Side-chain changes in a nanobody directed against acylphosphatase

An aspartate projects from a helix of acylphosphatase, placing a negative charge beside a hydrophobic patch of leucine, isoleucine and tryptophan. This surface was the target for a nanobody (VHH). None of the binders was made or assayed, and all structures and binding effects were predicted by computation.

Target sequence: MPNSTPQSQLIRAHVFVTGRVQGVGFRYSTVDTASQLGLTGWVRNLPDGRVEAVFEGVRDIVEDMVRWCHAGPPAAVVQDVAVEYEEPEGLRGFEVKRLVK

Starting nanobody: QVQLQESGGGLVQPGGSLRLSCAASGFTFDDKFDSWVRQAPGEGREWVSYIRDTEGYIYYADSVKGRFTIARDNVKNTLYLLMDSLKSDDTAVYYCARRLSPPLSKGRYSARMVWGQGTQVTVSS

Modelled complex:
């Protein structure tokens, strides 16, 4: 099946980043980078110490963002980036989700 | 430094046509991804079209397919969007954007988009 159809190029990546990734500016660097790349989605800290994010957009640019997550901001030490691809939801903007509850 | 400047927007009646231009200046290397992105008031950004140089791969959003044509003049470093059969739903600010991929150094991958300032297209009776 050709992945060259226009709709197959719009994707959603659901990402979990493991390592020393909280308290190092990861979330705000993610917002800045994703917004600069024209992606939509969100990022948040999880109670278990990981960073969780969703990126929606064109495949090439989403893949650029996932590659960025392997490095993160300068103070981060990224050990693993787990990625699952999902159907886009049509998210607007890019934001930090608050961890409530 | 790479800079982008859009022009050609304006007010047009439904069914009308416009040609948007995006002049690029500065240095880029090995990245041939150029695009048009639009944003209507209160909406998220929508990828309208993009073109990749090597295979002639062109993407159009379903909402514009058959009505819009993207074209690129690599000699003049100019990107075009030819818009026909315009509808009120096409009203938006249209941005051109160019992907830059600096060479990998120190094992770090970095991609950047250069965005123009946008040009307003208004389709109204």
């Amino acid at each position: 099946m050709p992945n060259s159809t226009p709709q197959s190029q719009l994707i959603r990546a659901h990402v979990f980043v493991t390592g020393r990734v909280q308290g190092v500016g990861f979330r705000y660097s993610t917002v800045d980078t994703a917004s600069q790349l024209g992606l939509t989605g969100w990022v948040r800290n999880l109670p278990d110490g990981r960073v969780e994010a969703v990126f929606e957009g064109v495949r090439d640019i989403v893949e650029d963002m996932v590659r960025w997550c392997h490095a993160g901001p300068p103070a981060a030490v990224v050990q693993d980036v787990a990625v699952e691809y999902e159907e886009p939801e049509g998210l607007r903007g890019f934001e930090v989700k608050r961890l409530v509850k | 430094q790479v800079q982008l400047q859009e022009s050609g927007g304006g007010l047009v009646q439904p069914g009308g046509s416009l040609r948007l231009s995006c002049a690029a200046s500065g240095f880029t290397f090995d990245d041939k991804f150029d695009s048009w992105v639009r944003q209507a008031p209160g909406e998220g950004r929508e990828w309208v079209s993009y073109i990749r140089d090597t295979e002639g791969y062109i993407y159009y959003a379903d909402s514009v397919k058959g009505r819009f044509t993207i074209a690129r003049d690599n000699v003049k470093n100019t990107l075009y969007l030819l818009m026909d059969s315009l509808k009120s739903d096409d009203t938006a600010v249209y941005y051109c954007a160019r992907r830059l991929s600096p060479p990998l150094s120190k094992g770090r991958y970095s991609a950047r988009m250069v965005w123009g300032q946008g040009t307003q297209v208004t389709v109204s009776s």

Residues are numbered sequentially along each chain, without an antibody numbering scheme. In the starting model, the binder's CDR3 loop lay over that aspartate, Asp64, and the nearby Leu37. CDR2 met target Val58 and Asp60, while framework residues reached target Ser35, Gln36, Gly38 and Arg92. Each candidate was made from the best design so far and compared with it, and all changes refer to the binder.

1. Arg99Gln replaced a CDR3 arginine that formed a salt bridge with target Asp64, rested against Ile61 and lay near the like-charged Arg67. The change produced much weaker predicted binding. No reliable pose emerged, probably because neutral glutamine could not replace the charge pairing with Asp64.

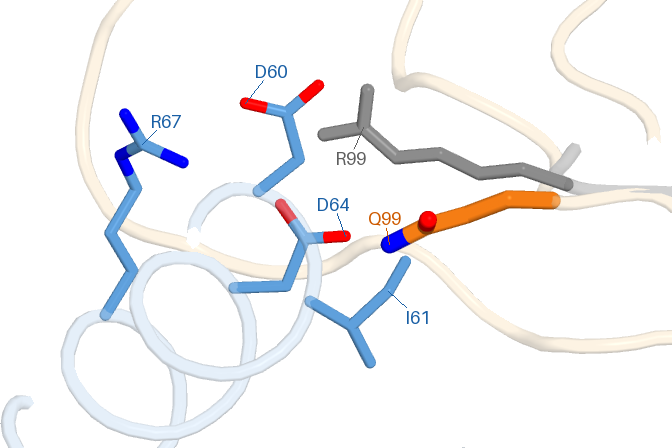
Arg99Gln is overlaid on the earlier pose, with the old side chain gray, the new one orange, and target Asp60, Ile61, Asp64 and Arg67 blue. These views use one predicted model apiece and draw its polar contacts as dashes; the description keeps to bonds found in a majority of the models.

2. Arg108Phe/Met113Ala altered two CDR3 residues: Arg108 grazed target Ala71, while Met113 lay against Leu37 and hydrogen-bonded through its backbone to Gln36. Modelled binding dropped sharply. The binder could not be placed with confidence; lost hydrophobic cover of Leu37 was a plausible cause, although the two changes were not separated.

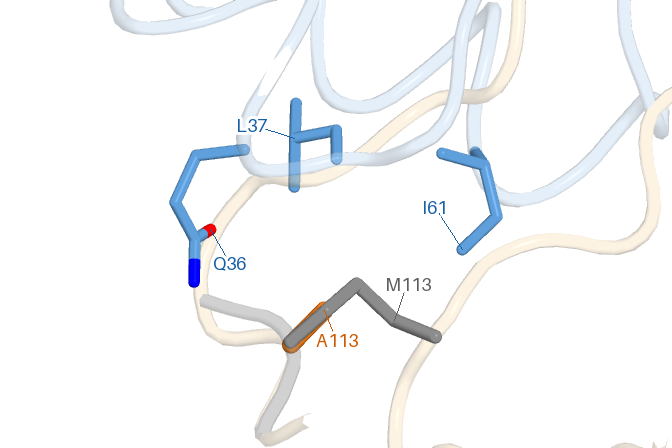
Met113Ala is overlaid on the earlier pose beside target Gln36, Leu37 and Ile61.

3. Arg112Phe changed a CDR3 residue that only brushed target Gln36 and Leu37. The predicted result was a large loss relative to the best design so far. No dependable pose was found, and the arginine's slight contacts did not explain why.

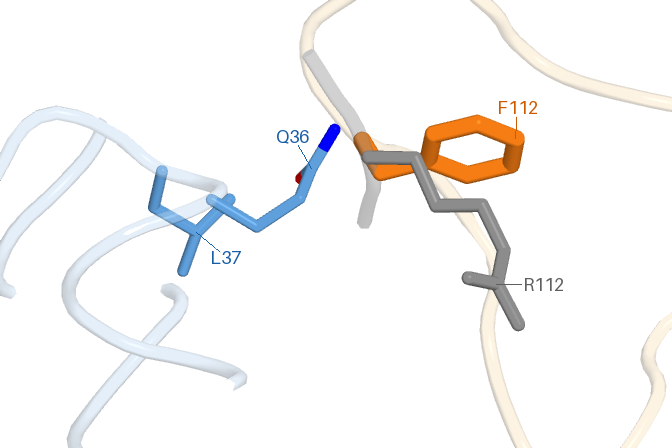
Arg112Phe is overlaid on the earlier pose beside target Gln36 and Leu37.

4. Ala111Val enlarged a CDR3 residue that sat against target Asp64. The computed interface was about as good as before, and the change was not kept. Valine also reached target Leu37, while binder Phe33 met Asp60 and binder Tyr109 met Trp68, but these added contacts brought no evident benefit.

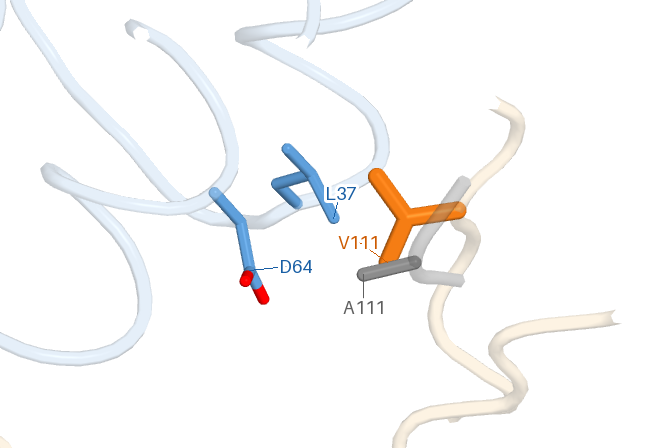
Ala111Val is shown with target Leu37 and Asp64.

5. Tyr109Pro/Met113Ala replaced a CDR3 tyrosine that hydrogen-bonded to target Asp64 and leaned on Asp64 and Arg67, together with the methionine over Leu37. Predicted binding came out far weaker than for the best design so far. No convincing pose remained. Proline may have distorted the loop, or alanine may have left Leu37 uncovered.

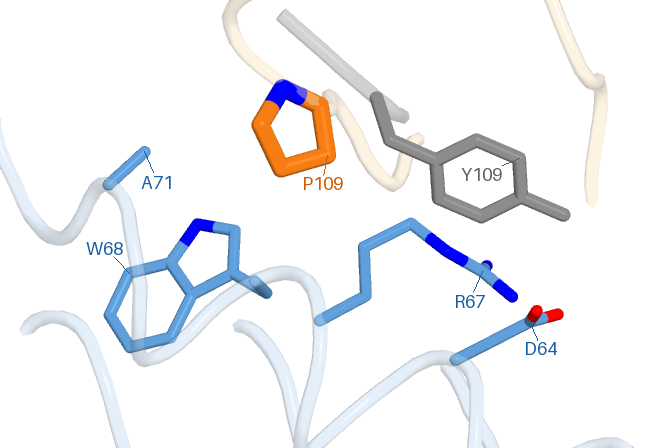
Tyr109Pro is shown with target Asp64, Arg67, Trp68 and Ala71.

6. Ala111Pro placed a ring where alanine had touched target Asp64. The change greatly increased predicted affinity and was carried forward. Proline contacted target Leu37, Asp64 and Trp68. Binder Phe33 gained contact with Asp60 and binder Arg108 with Pro74, while Tyr109 moved its packing from Asp64 to Trp68 and Arg99 no longer lay close to Arg67. Since valine had reproduced some of these contacts without benefit, proline's advantage may have come from reaching Trp68 itself and stiffening the loop.

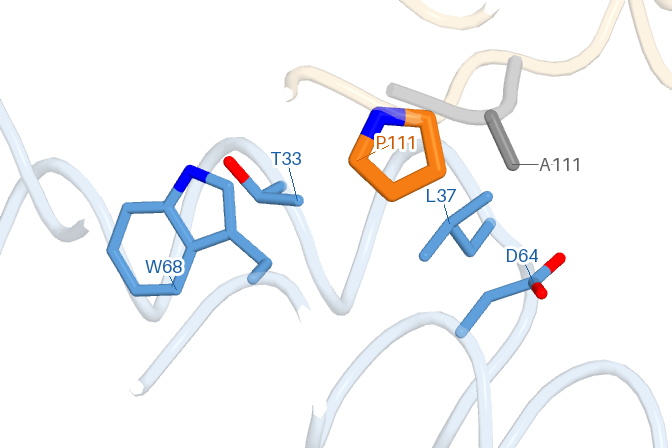
Ala111Pro is shown with target Thr33, Leu37, Asp64 and Trp68.

7. Pro102Phe/Ser105Pro changed two CDR3 residues that had no persistent contact with the target. The pair produced much weaker predicted binding. Neither new residue engaged the target steadily, and binder Tyr109 lost contact with Trp68, suggesting that relocating a proline had disturbed the loop's shape.

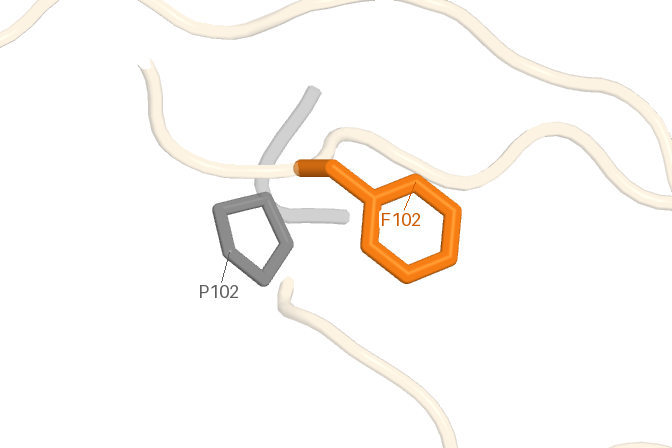
Pro102Phe is shown with the old binder overlaid on the new pose and no target residue near enough to draw.

8. Arg99Thr/Tyr109Asp replaced the arginine paired with target Asp64 and the tyrosine lying against Arg67 and Trp68. Binding fell steeply in the model. The pose became uncertain, consistent with the loss of the salt bridge in candidate 1, although the new aspartate may also have contributed.

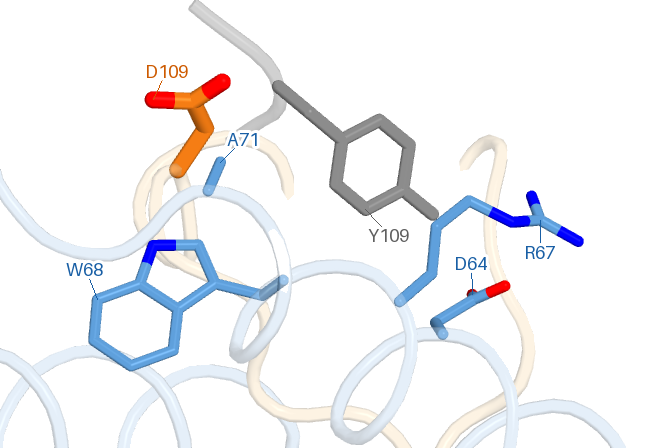
Tyr109Asp is overlaid on the earlier pose beside target Asp64, Arg67, Trp68 and Ala71.

9. Arg52Tyr/Arg99Ser exchanged the CDR2 arginine that formed a salt bridge with target Asp60 and the CDR3 arginine that formed one with Asp64. The computed result was a large loss in binding. No reliable complex was obtained, presumably because both target carboxylates had lost their positive partners. The share due to position 52 was not isolated.

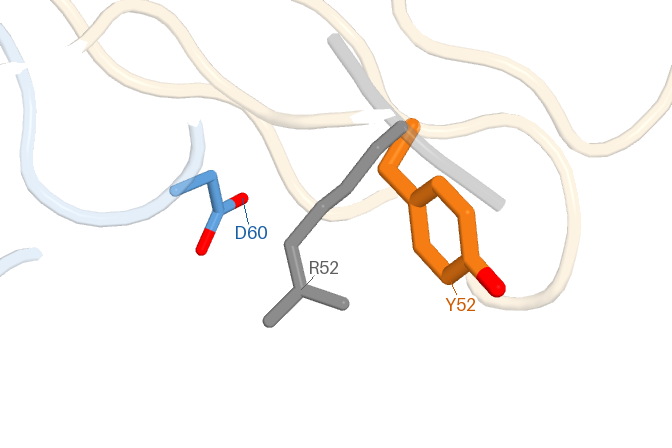
Arg52Tyr is overlaid on the earlier pose beside target Asp60.

10. Met113Ile introduced a branched side chain where methionine covered target Leu37 and made a backbone hydrogen bond to Gln36. The predicted interface roughly equalled that of the best design so far, and methionine was retained. Isoleucine kept both contacts and added target Ile61, while binder Tyr109 regained Asp64. Another hydrophobic residue of similar size apparently served equally well.

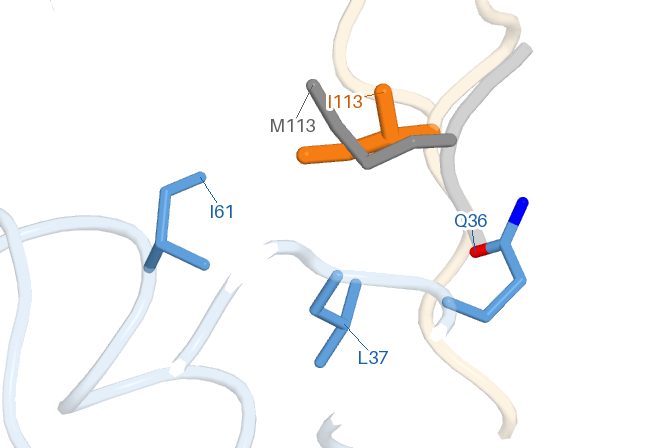
Met113Ile is shown with target Gln36, Leu37 and Ile61.

11. Met113Ser put a small polar residue at the same contact with target Leu37 and Gln36. Modelled binding came out far weaker. The binder had no well-defined pose. Because serine could still offer the backbone hydrogen bond, the loss pointed to a need for nonpolar bulk, in agreement with both candidates containing Met113Ala.

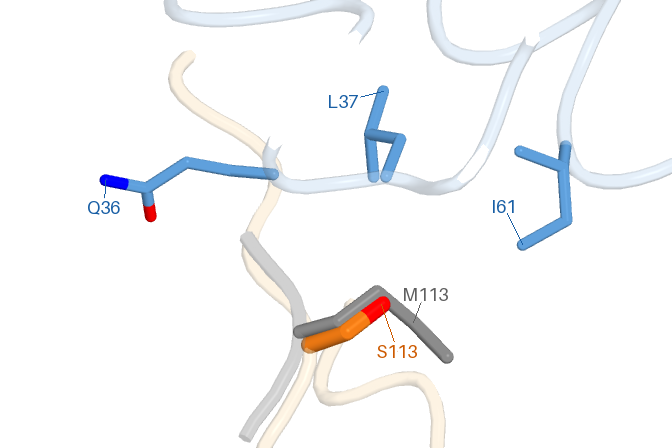
Met113Ser is shown with target Gln36, Leu37 and Ile61.

12. Arg99Tyr/Ser110Phe replaced the partner of target Asp64 and a CDR3 serine that skimmed Trp68. Together the changes greatly decreased predicted affinity. Tyrosine lay against target Leu37, Ile61 and Asp64 and hydrogen-bonded to the last, whereas phenylalanine scarcely reached Trp68. A neutral hydrogen bond seemed a poor substitute for the salt bridge, although a cost from phenylalanine could not be excluded.

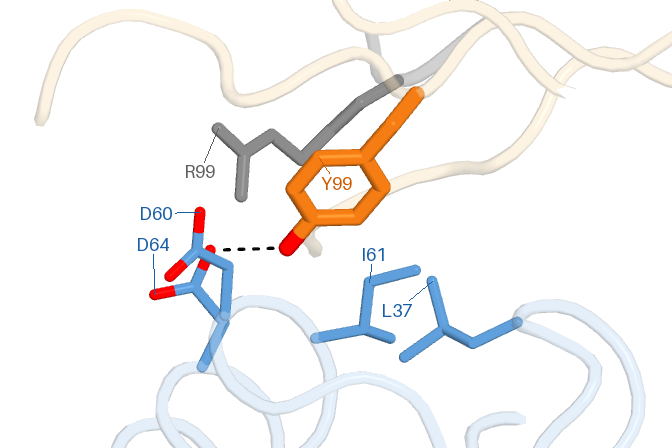
Arg99Tyr is shown with target Leu37, Asp60, Ile61 and Asp64.

13. Tyr109Asp/Met113Tyr changed the tyrosine against target Arg67 and Trp68 and the methionine at Leu37 and Gln36. The pair produced tighter predicted binding, and both changes were carried forward. Asp109 made no lasting contact, but Tyr113 covered target Leu37 and hydrogen-bonded to Asp64. The pose shifted, with new hydrogen bonds from binder Arg45 and Trp47 to the backbones of Gln36 and Leu37, and from binder Tyr50 to Asp60. Hydrogen bonds to target Arg92 and Gly72 were lost, as was the contact of Trp47 with Val58. Tyrosine plausibly suited this boundary between nonpolar and charged surface, but the gain belonged to the pair.

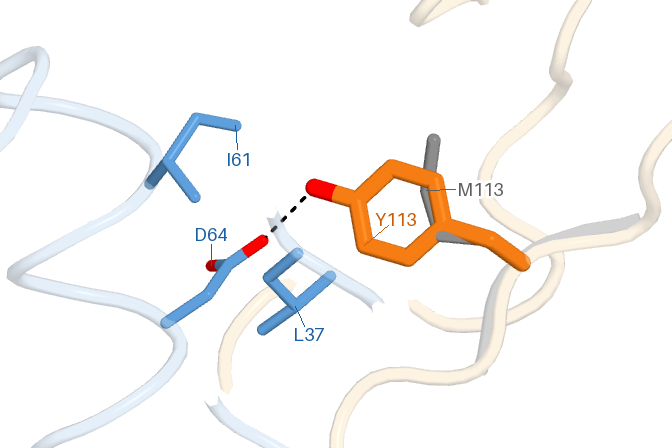
Met113Tyr is shown with target Leu37, Ile61 and Asp64, the old binder overlaid on the new pose.

14. Tyr113Leu substituted an aliphatic side chain for the ring that touched target Leu37 and hydrogen-bonded to Asp64. Binding dropped sharply, according to the model. Leucine still met Leu37 and restored the backbone bond to Gln36, but the pose moved and the new hydrogen bonds of binder Arg45, Trp47 and Tyr50 disappeared. Added contacts with target Val58 and a salt bridge from binder Arg99 to Asp60 did not compensate, suggesting that tyrosine had anchored the preceding pose.

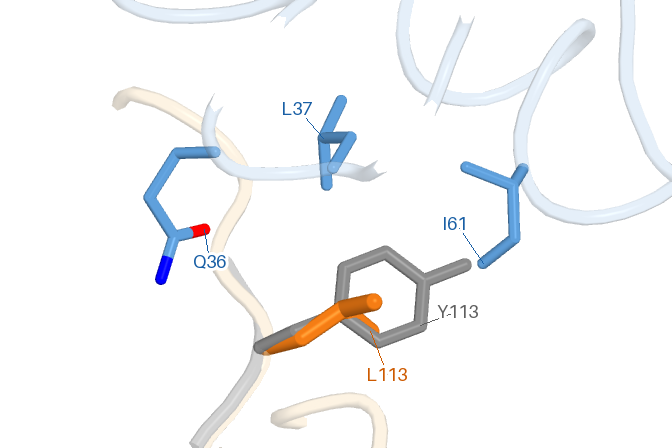
Tyr113Leu is shown with target Gln36, Leu37 and Ile61, the old binder overlaid on the new pose.

15. Pro102Phe/Tyr113Leu replaced a proline without steady target contact and the tyrosine spanning target Leu37 and Asp64. The predicted result was a loss relative to the best design so far. The pose again shifted and shed the same hydrogen bonds, but Phe102 now lay against target Arg67 and Trp68. This contact, absent in candidate 7, may explain why the loss was smaller than with Tyr113Leu alone.

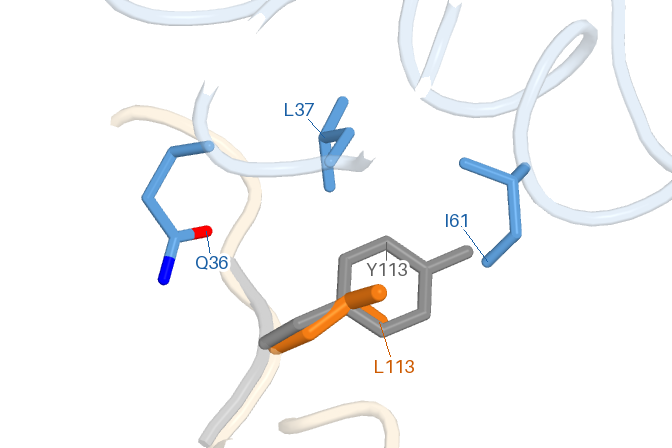
Tyr113Leu is shown in this double variant with target Gln36, Leu37 and Ile61, the old binder overlaid on the new pose.

16. Ser110Pro altered a residue in glancing contact with target Trp68 and Ala71. The computed interface was about level with that of the best design so far, and serine was kept. Proline settled against Trp68, apparently too small an addition to matter.

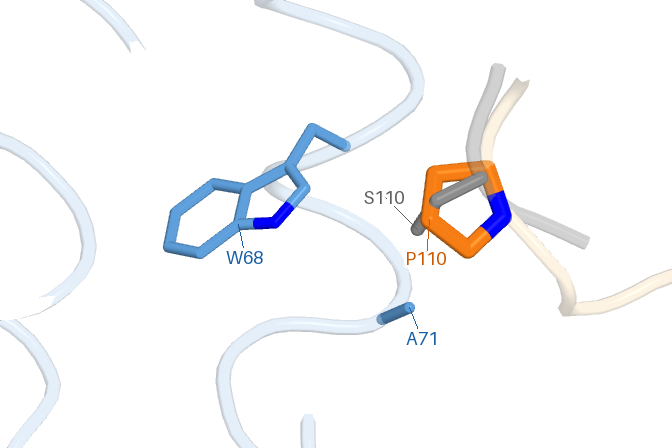
Ser110Pro is shown with target Trp68 and Ala71.

The best design overall was candidate 13, carrying Tyr109Asp/Ala111Pro/Met113Tyr. Its predicted binding was far better than that of the starting nanobody, and its interface was modelled with moderate confidence.

Final sequence: QVQLQESGGGLVQPGGSLRLSCAASGFTFDDKFDSWVRQAPGEGREWVSYIRDTEGYIYYADSVKGRFTIARDNVKNTLYLLMDSLKSDDTAVYYCARRLSPPLSKGRDSPRYVWGQGTQVTVSS

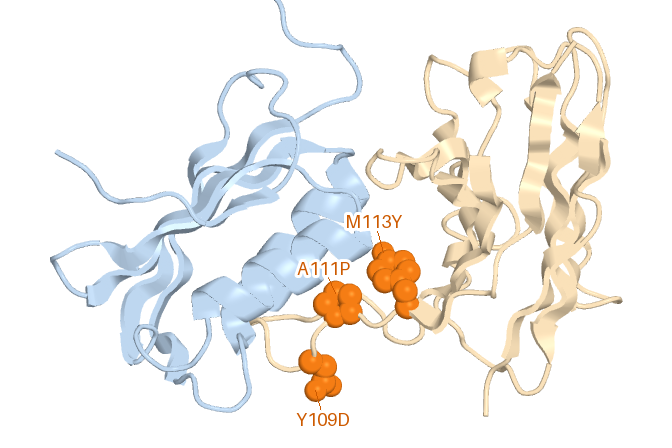
The whole final complex is shown with the target pale blue, the binder pale orange and the side chains that differ from the start as orange spheres.

The predictions favored a binder that engaged target Asp64 and Leu37 together. This meant arginine at binder position 99 for the salt bridge, proline at 111 against the helix, and a bulky residue at 113 over Leu37, best of all a tyrosine that also bonded to Asp64, as modelled alongside Asp109. Around this core, binder Phe33, Tyr50 and Arg52 met target Asp60, framework Arg45, Trp47 and Trp115 held Gln36 and Leu37, and binder Tyr59, Tyr60 and Asp62 bonded to Gln9. The predictions disfavored neutral residues at 99, small residues at 113, leucine in place of Tyr113, phenylalanine at 112 and the paired change Pro102Phe/Ser105Pro. Extra nonpolar contact alone was not enough to improve predicted binding.